Designing a minibinder against UPF0336 protein C1706_04730

The target, UPF0336 protein C1706_04730 from Actinomycetes, possibly one domain of it: MSLSDAHVGRTYPATRPYLVSREKIAEFARALGDDNPAYAGDRPQAPPTFAAVLAAQAWDALFSDPELDMKLAQTIHGDQRFAWRRPLRAGDEVVARLTIDKVRSRGASAFVTVSVALSTSAGESLVTATSTLLHTWPEVTA

The starting binder, 85 residues long: MSKKKLIFKKENKYSSVEIFKTDEGVEIDFRRKGDKPPVMVMKGDKPKFLYGVDYDDLDPEDKKVFDEGIEVIKKAYKEIYKVWE

The site has an exposed strand edge, running from target T75 to W84, beside a surface of helices and loops that includes target F28, L32, P48 and T49. The binder's third strand, V26 to R32, pairs with that edge through backbone hydrogen bonds. The long loop that follows and the binder's helix cover the neighbouring surface.

All structures and effects described here come from a predictive model, and real binding may differ. Each trial mutates the binder and is compared with the baseline, the best design up to that point.

Trial 1 makes two mutations in the helix, Y77->N and Y81->L. Y77 rests on target P47 and P48, and Y81 on target N36 and A38. The variant has higher predicted affinity and becomes the baseline. N77 keeps both proline contacts and adds hydrogen bonds to target T49, including its backbone, while L81 meets target Y39. A small amide plausibly suits the polar groups there, although the credit cannot be divided between the two mutations.

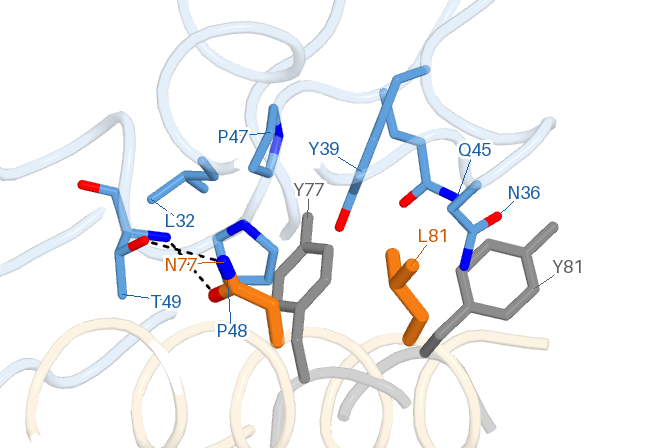
Y77->N and Y81->L near target Y39, P47, P48 and T49, with old side chains gray, new ones orange and target residues blue. The close-ups each come from a single predicted structure, whose polar contacts are dashed; the text counts only contacts that most of the models share.

Trial 2 is F49->E, at a loop position with no lasting target contact in the baseline. Adding it should make binding about the same, so the baseline stands. The glutamate finds no partner either, which probably explains why trading a ring for a charge matters so little.

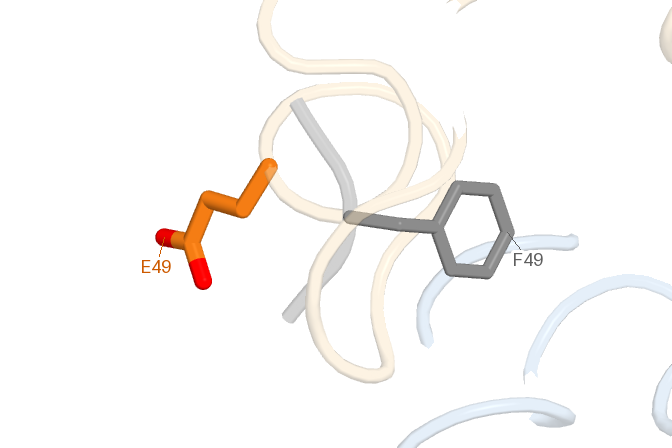
F49->E, with the old binder overlaid on the new pose and no target residue near enough to draw.

Trial 3, L50->K, replaces a loop leucine that only grazes target L72. This binder is predicted to hold the target much as the baseline does, and L50 stays. The lysine makes no stable contact, suggesting that the leucine's light touch contributes little.

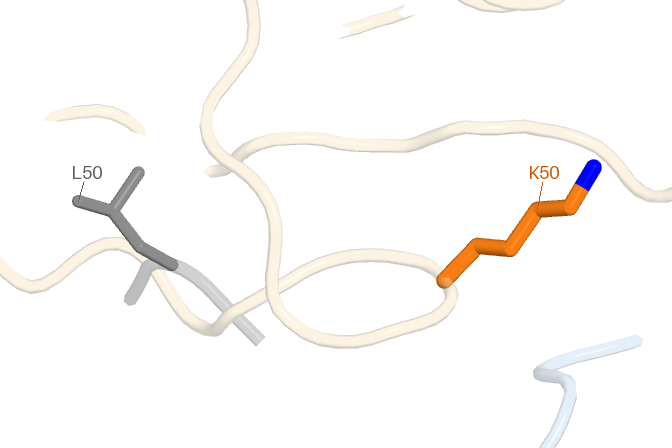
L50->K, with the old binder overlaid on the new pose and no target residue in range.

Trial 4, N77->L, changes the helix residue that lies against target P47, P48 and T49 and hydrogen bonds to T49. After this mutation the computed affinity is lower, so N77 is retained. Leucine touches only target P48, the binder shifts, and its I70 and I73 lose contact with target L32 and T49, respectively. Leucine is close to asparagine in size, but its side chain cannot form hydrogen bonds, so those bonds likely help to seat the helix.

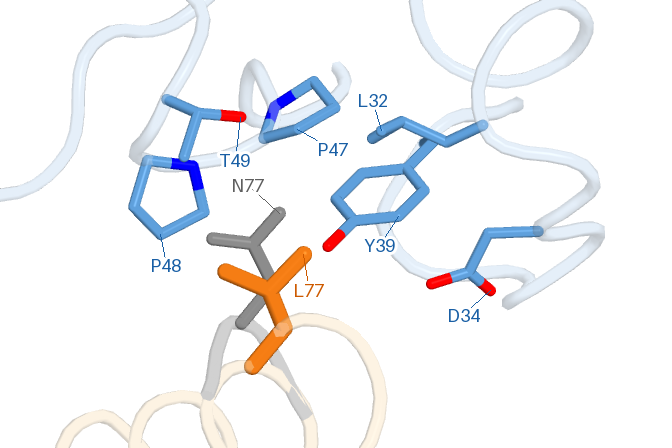
N77->L beside target P47, P48 and T49.

Trial 5 combines I73->Y and K74->L in the helix. Both original residues lean on target L32; I73 also touches target T49, and K74 hydrogen bonds to the backbone of target G33. In the model the pair hurts binding severely, and it is set aside. No reliable pose emerges, so there are no new contacts to read. The tyrosine may be too bulky, or the lysine's hydrogen bond may be missed, but this trial cannot separate the two.

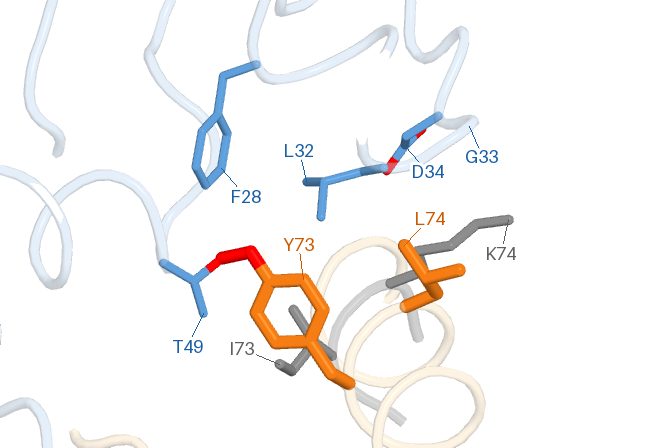
I73->Y and K74->L near target L32, G33 and T49.

Trial 6, I28->A, trims a strand residue that both contacts target F82 and pairs with its backbone. Following this mutation the complex shows improved predicted binding, and A28 joins the baseline. The backbone hydrogen bond survives, and the alanine now touches target W84. A smaller side chain may let the strands settle together more easily, though the contacts alone do not explain the gain.

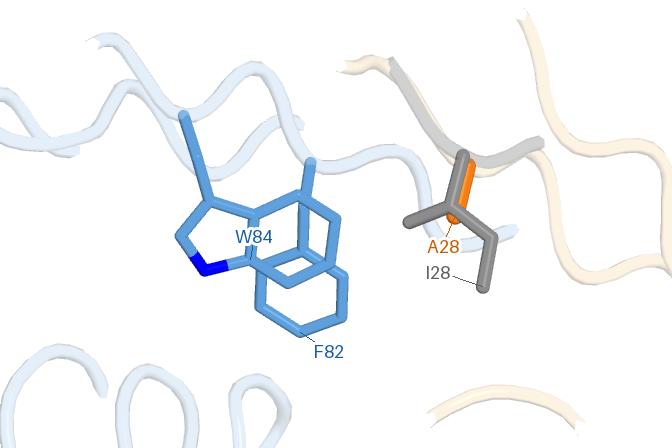
I28->A with target F82 and W84.

Trial 7 is P38->L, in the loop, where the proline has no consistent contact with the target. The variant's predicted affinity is higher, and it becomes the baseline. L38 makes a backbone hydrogen bond with target H77 and lies along target H77 to Q80, while binder M40 gains contacts with target A52, Q80 and F82. Proline lacks a backbone NH and restricts the chain's shape, so leucine probably helps both by freeing the backbone to pair and by supplying more surface.

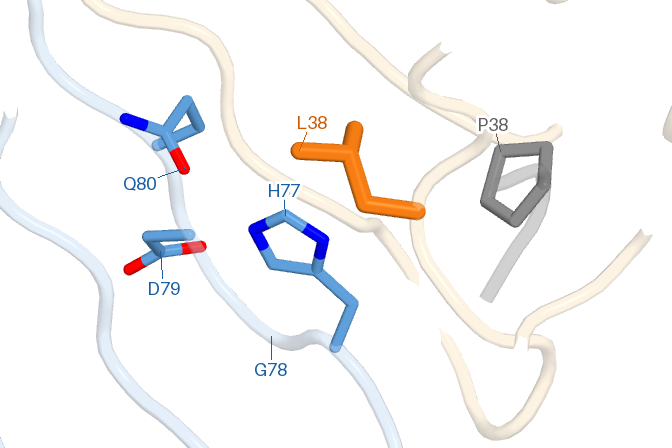
P38->L along target H77, G78, D79 and Q80, with the old binder overlaid on the new pose.

Trial 8, M42->Q, alters a loop residue nestled against target A56, W59 and H77. It should make little difference to binding, and M42 stays. Glutamine still reaches target A56 and W59, and exchanges H77 for A52. Its similar length and flexibility apparently let it cover this patch despite its polar tip.

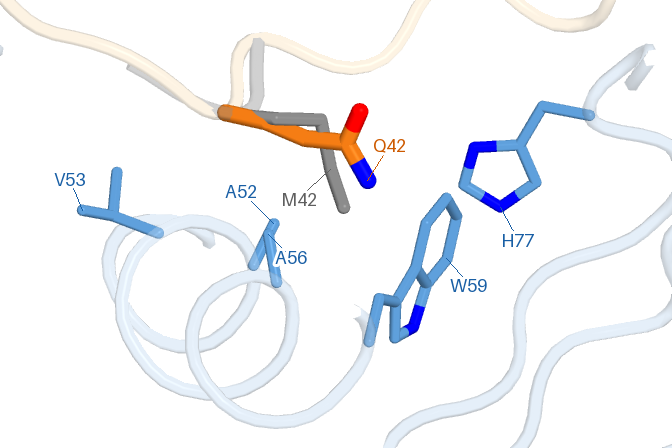
M42->Q among target A52, A56, W59 and H77.

Trial 9, P37->S, replaces a loop proline that sits against target I76. This binder is expected to bind more loosely, so the proline is kept. Serine hydrogen bonds to the backbone of target H77, but binder L38 loses its own bond to that residue and its contacts with target G78 and D79. The rigid proline likely positions its neighbour. Removing a proline can therefore have opposite effects at adjacent positions.

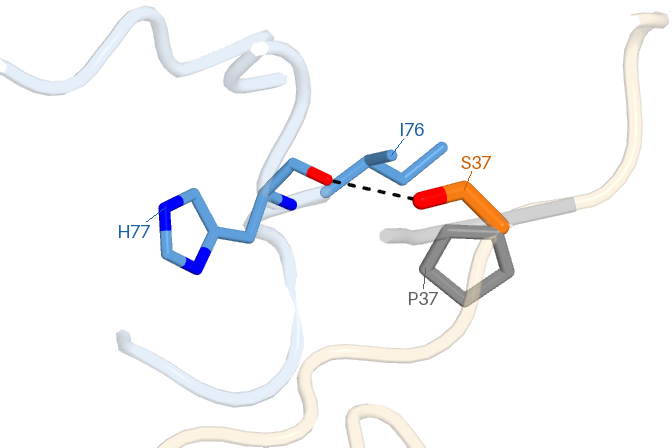
P37->S next to target I76 and H77.

Trial 10 is W84->E, near the end of the binder's helix, where the tryptophan packs against the target's P48, W84, R86 and P87. After the mutation the modelled affinity is far lower, and the baseline is unchanged. Glutamate forms a salt bridge with target R86 but also sits near the like charge of target E124. The binder moves, and its F30 and L38 lose contacts. One salt bridge seems a poor substitute for a broad ring on this largely nonpolar patch.

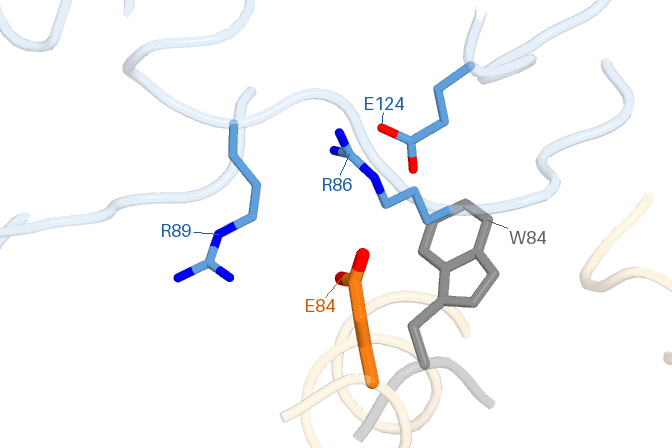
W84->E near target R86, R89 and E124, with the old binder overlaid on the new pose.

Trial 11 pairs V41->I with L50->F in the loop. V41 touches target F28 and L32, while L50 has no regular partner. Together they neither help nor hurt predicted binding appreciably, and neither is kept. I41 contacts only target F28, and F50 stays unengaged, so the added bulk appears to find nothing more to hold.

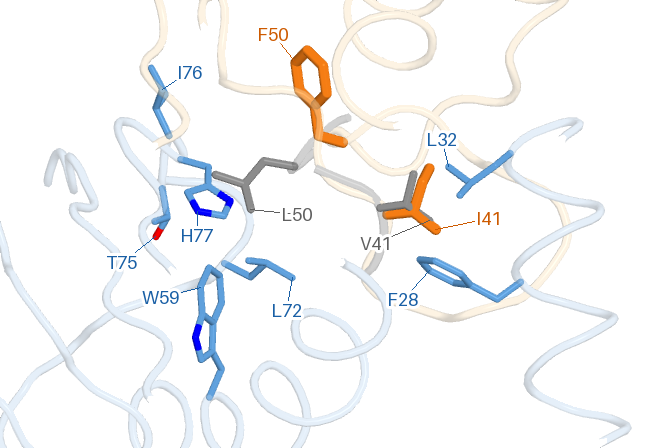
V41->I and L50->F with target F28, L32, W59 and L72.

Trial 12, D45->H, changes a loop aspartate that touches target E27, placing two negative charges together. Following the mutation the complex shows essentially unchanged computed binding, and D45 remains. Histidine hydrogen bonds to target E27, while binder Y51 loses contact with target A73. The new pairing looks more favourable, but water may screen such charges well enough that there is little to gain.

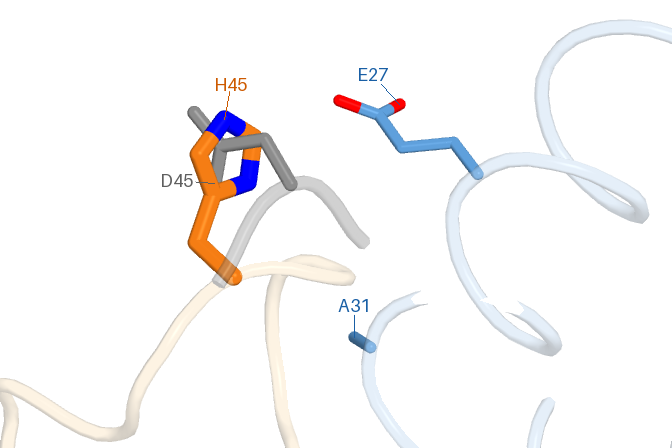
D45->H beside target E27 and A31.

Trial 13 takes L50->F alone, starting from a leucine with no persistent target contact. The variant has similar predicted affinity and is not carried forward. The ring also fails to settle on the target, consistent with a position outside the working interface.

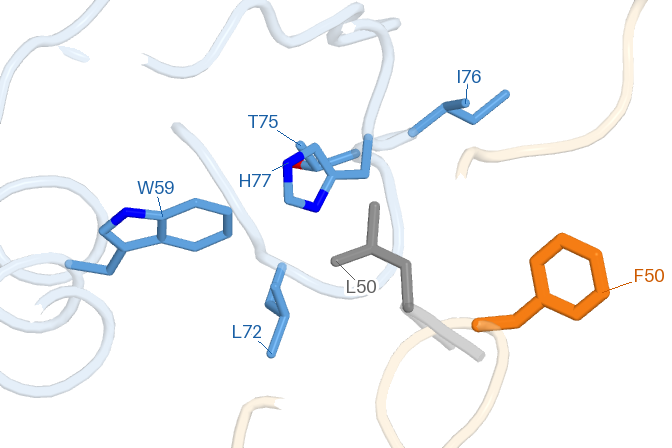
L50->F with target W59, L72 and H77.

Trial 14, K43->V, replaces a loop lysine that brushes target F28 and V53. Adding it should leave binding roughly as it is, so K43 stays. Valine just reaches target V53, and presumably neither side chain touches enough to matter.

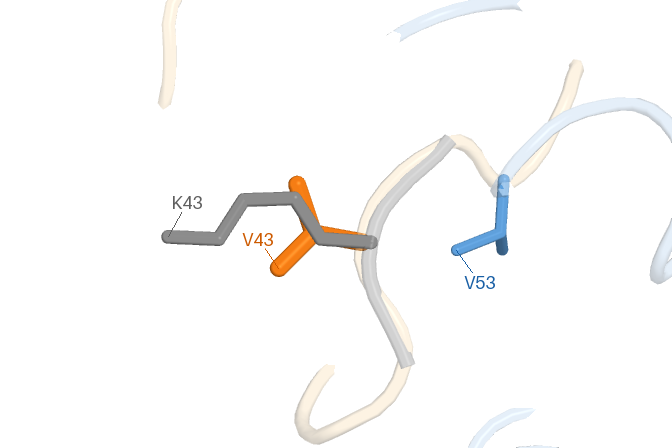
K43->V near target V53.

Trial 15 is G25->D, just before the pairing strand, where glycine makes glancing contact with target W84. This binder is predicted to bind about as well as the baseline, which is retained. Aspartate packs against target W84 and forms a salt bridge with target R85. The cost of taking water from the charges, or of losing glycine's backbone freedom, may cancel the benefit.

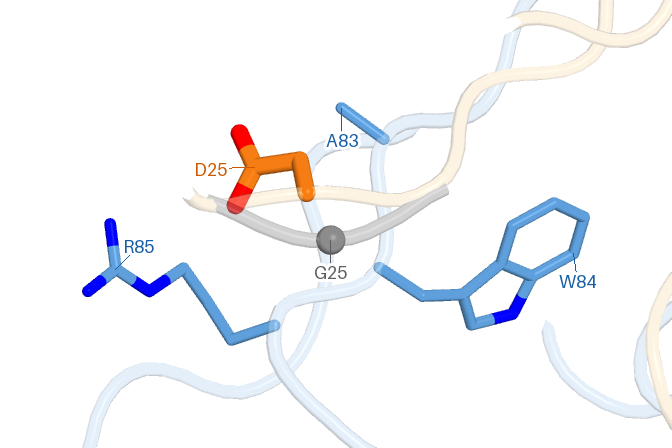
G25->D with target A83, W84 and R85.

Trial 16, I80->W, enlarges a helix residue that fits against target P48 and W84. After this mutation the expected affinity is much lower, and I80 is kept. Tryptophan holds no stable contact, and binder M40, V41 and M42 lose target A52, L32 and W59, respectively. The ring is probably too large for the space, disturbing the fit as far away as the loop.

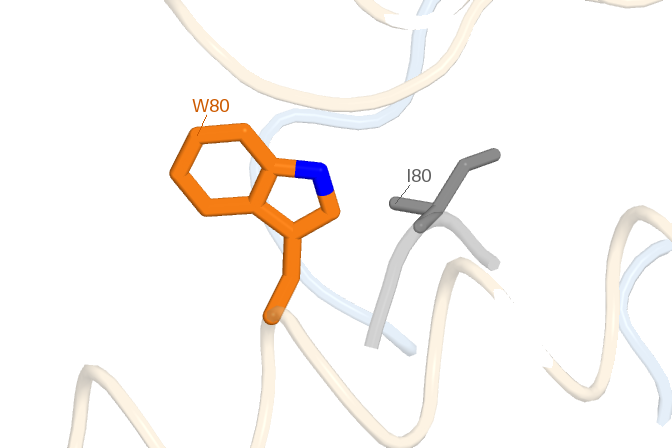
I80->W, with the old binder overlaid on the new pose and no target residue close enough to show.

Trial 17, L50->Q, puts an amide in place of the unengaged loop leucine. In the model it has no clear effect on binding, and the baseline stands. Glutamine also lacks a target partner, and binder Y51 loses target A73 at no evident cost. With charged, aromatic and polar replacements all tolerated, position 50 seems to contribute little.

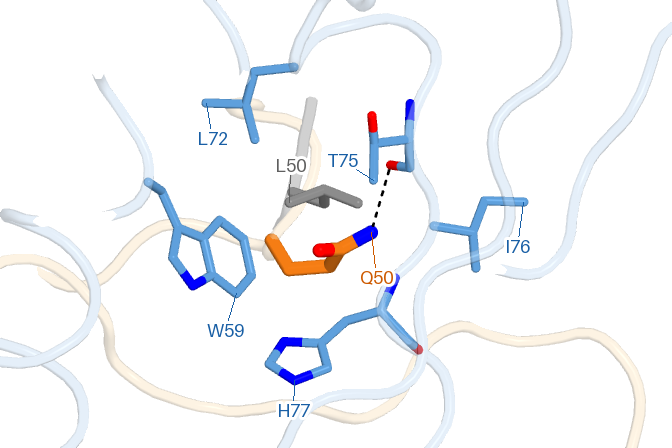
L50->Q with target W59, L72 and H77.

The best design overall is the one from trial 7, carrying I28->A, P38->L, Y77->N and Y81->L. It is predicted to bind far better than the start, with a confidently modelled interface.

Its sequence: MSKKKLIFKKENKYSSVEIFKTDEGVEADFRRKGDKPLVMVMKGDKPKFLYGVDYDDLDPEDKKVFDEGIEVIKKANKEILKVWE

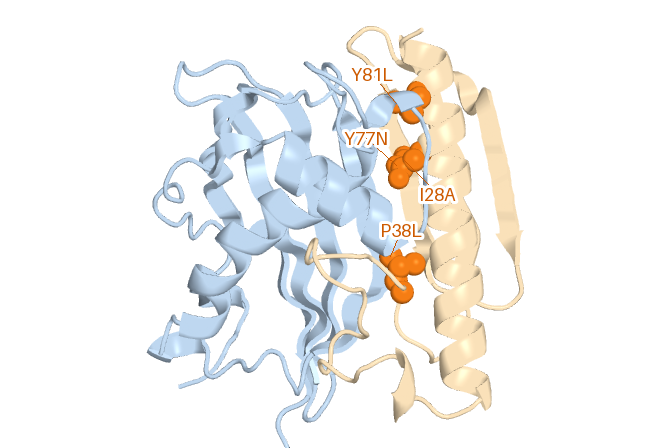
The whole final complex, with the target pale blue, the binder pale orange and side chains that differ from the start as orange spheres.

The predictions favor a binder that pairs its backbone with the target's strand edge, through binder V26, A28, F30 and R32, and extends that pairing to target H77 through L38. Alanine is preferred to isoleucine at binder position 28, and the loop does best with proline at 37 and leucine at 38. On the helix, they favor a small hydrogen-bonding side chain at 77 facing target T49, a medium aliphatic one at 80 against target P48, and a large aromatic one at 84 reaching target P87. Binder I73 and K74 are best left together over target L32, and L81 is supported only in company with N77.

The substitutions tried at binder positions 25, 41, 42, 43, 45, 49 and 50 leave predicted binding about the same, even when they add a hydrogen bond or salt bridge. The changes to avoid, by these predictions, are serine at 37, leucine at 77, tryptophan at 80, an acid in place of the ring at 84, and tyrosine at 73 combined with leucine at 74.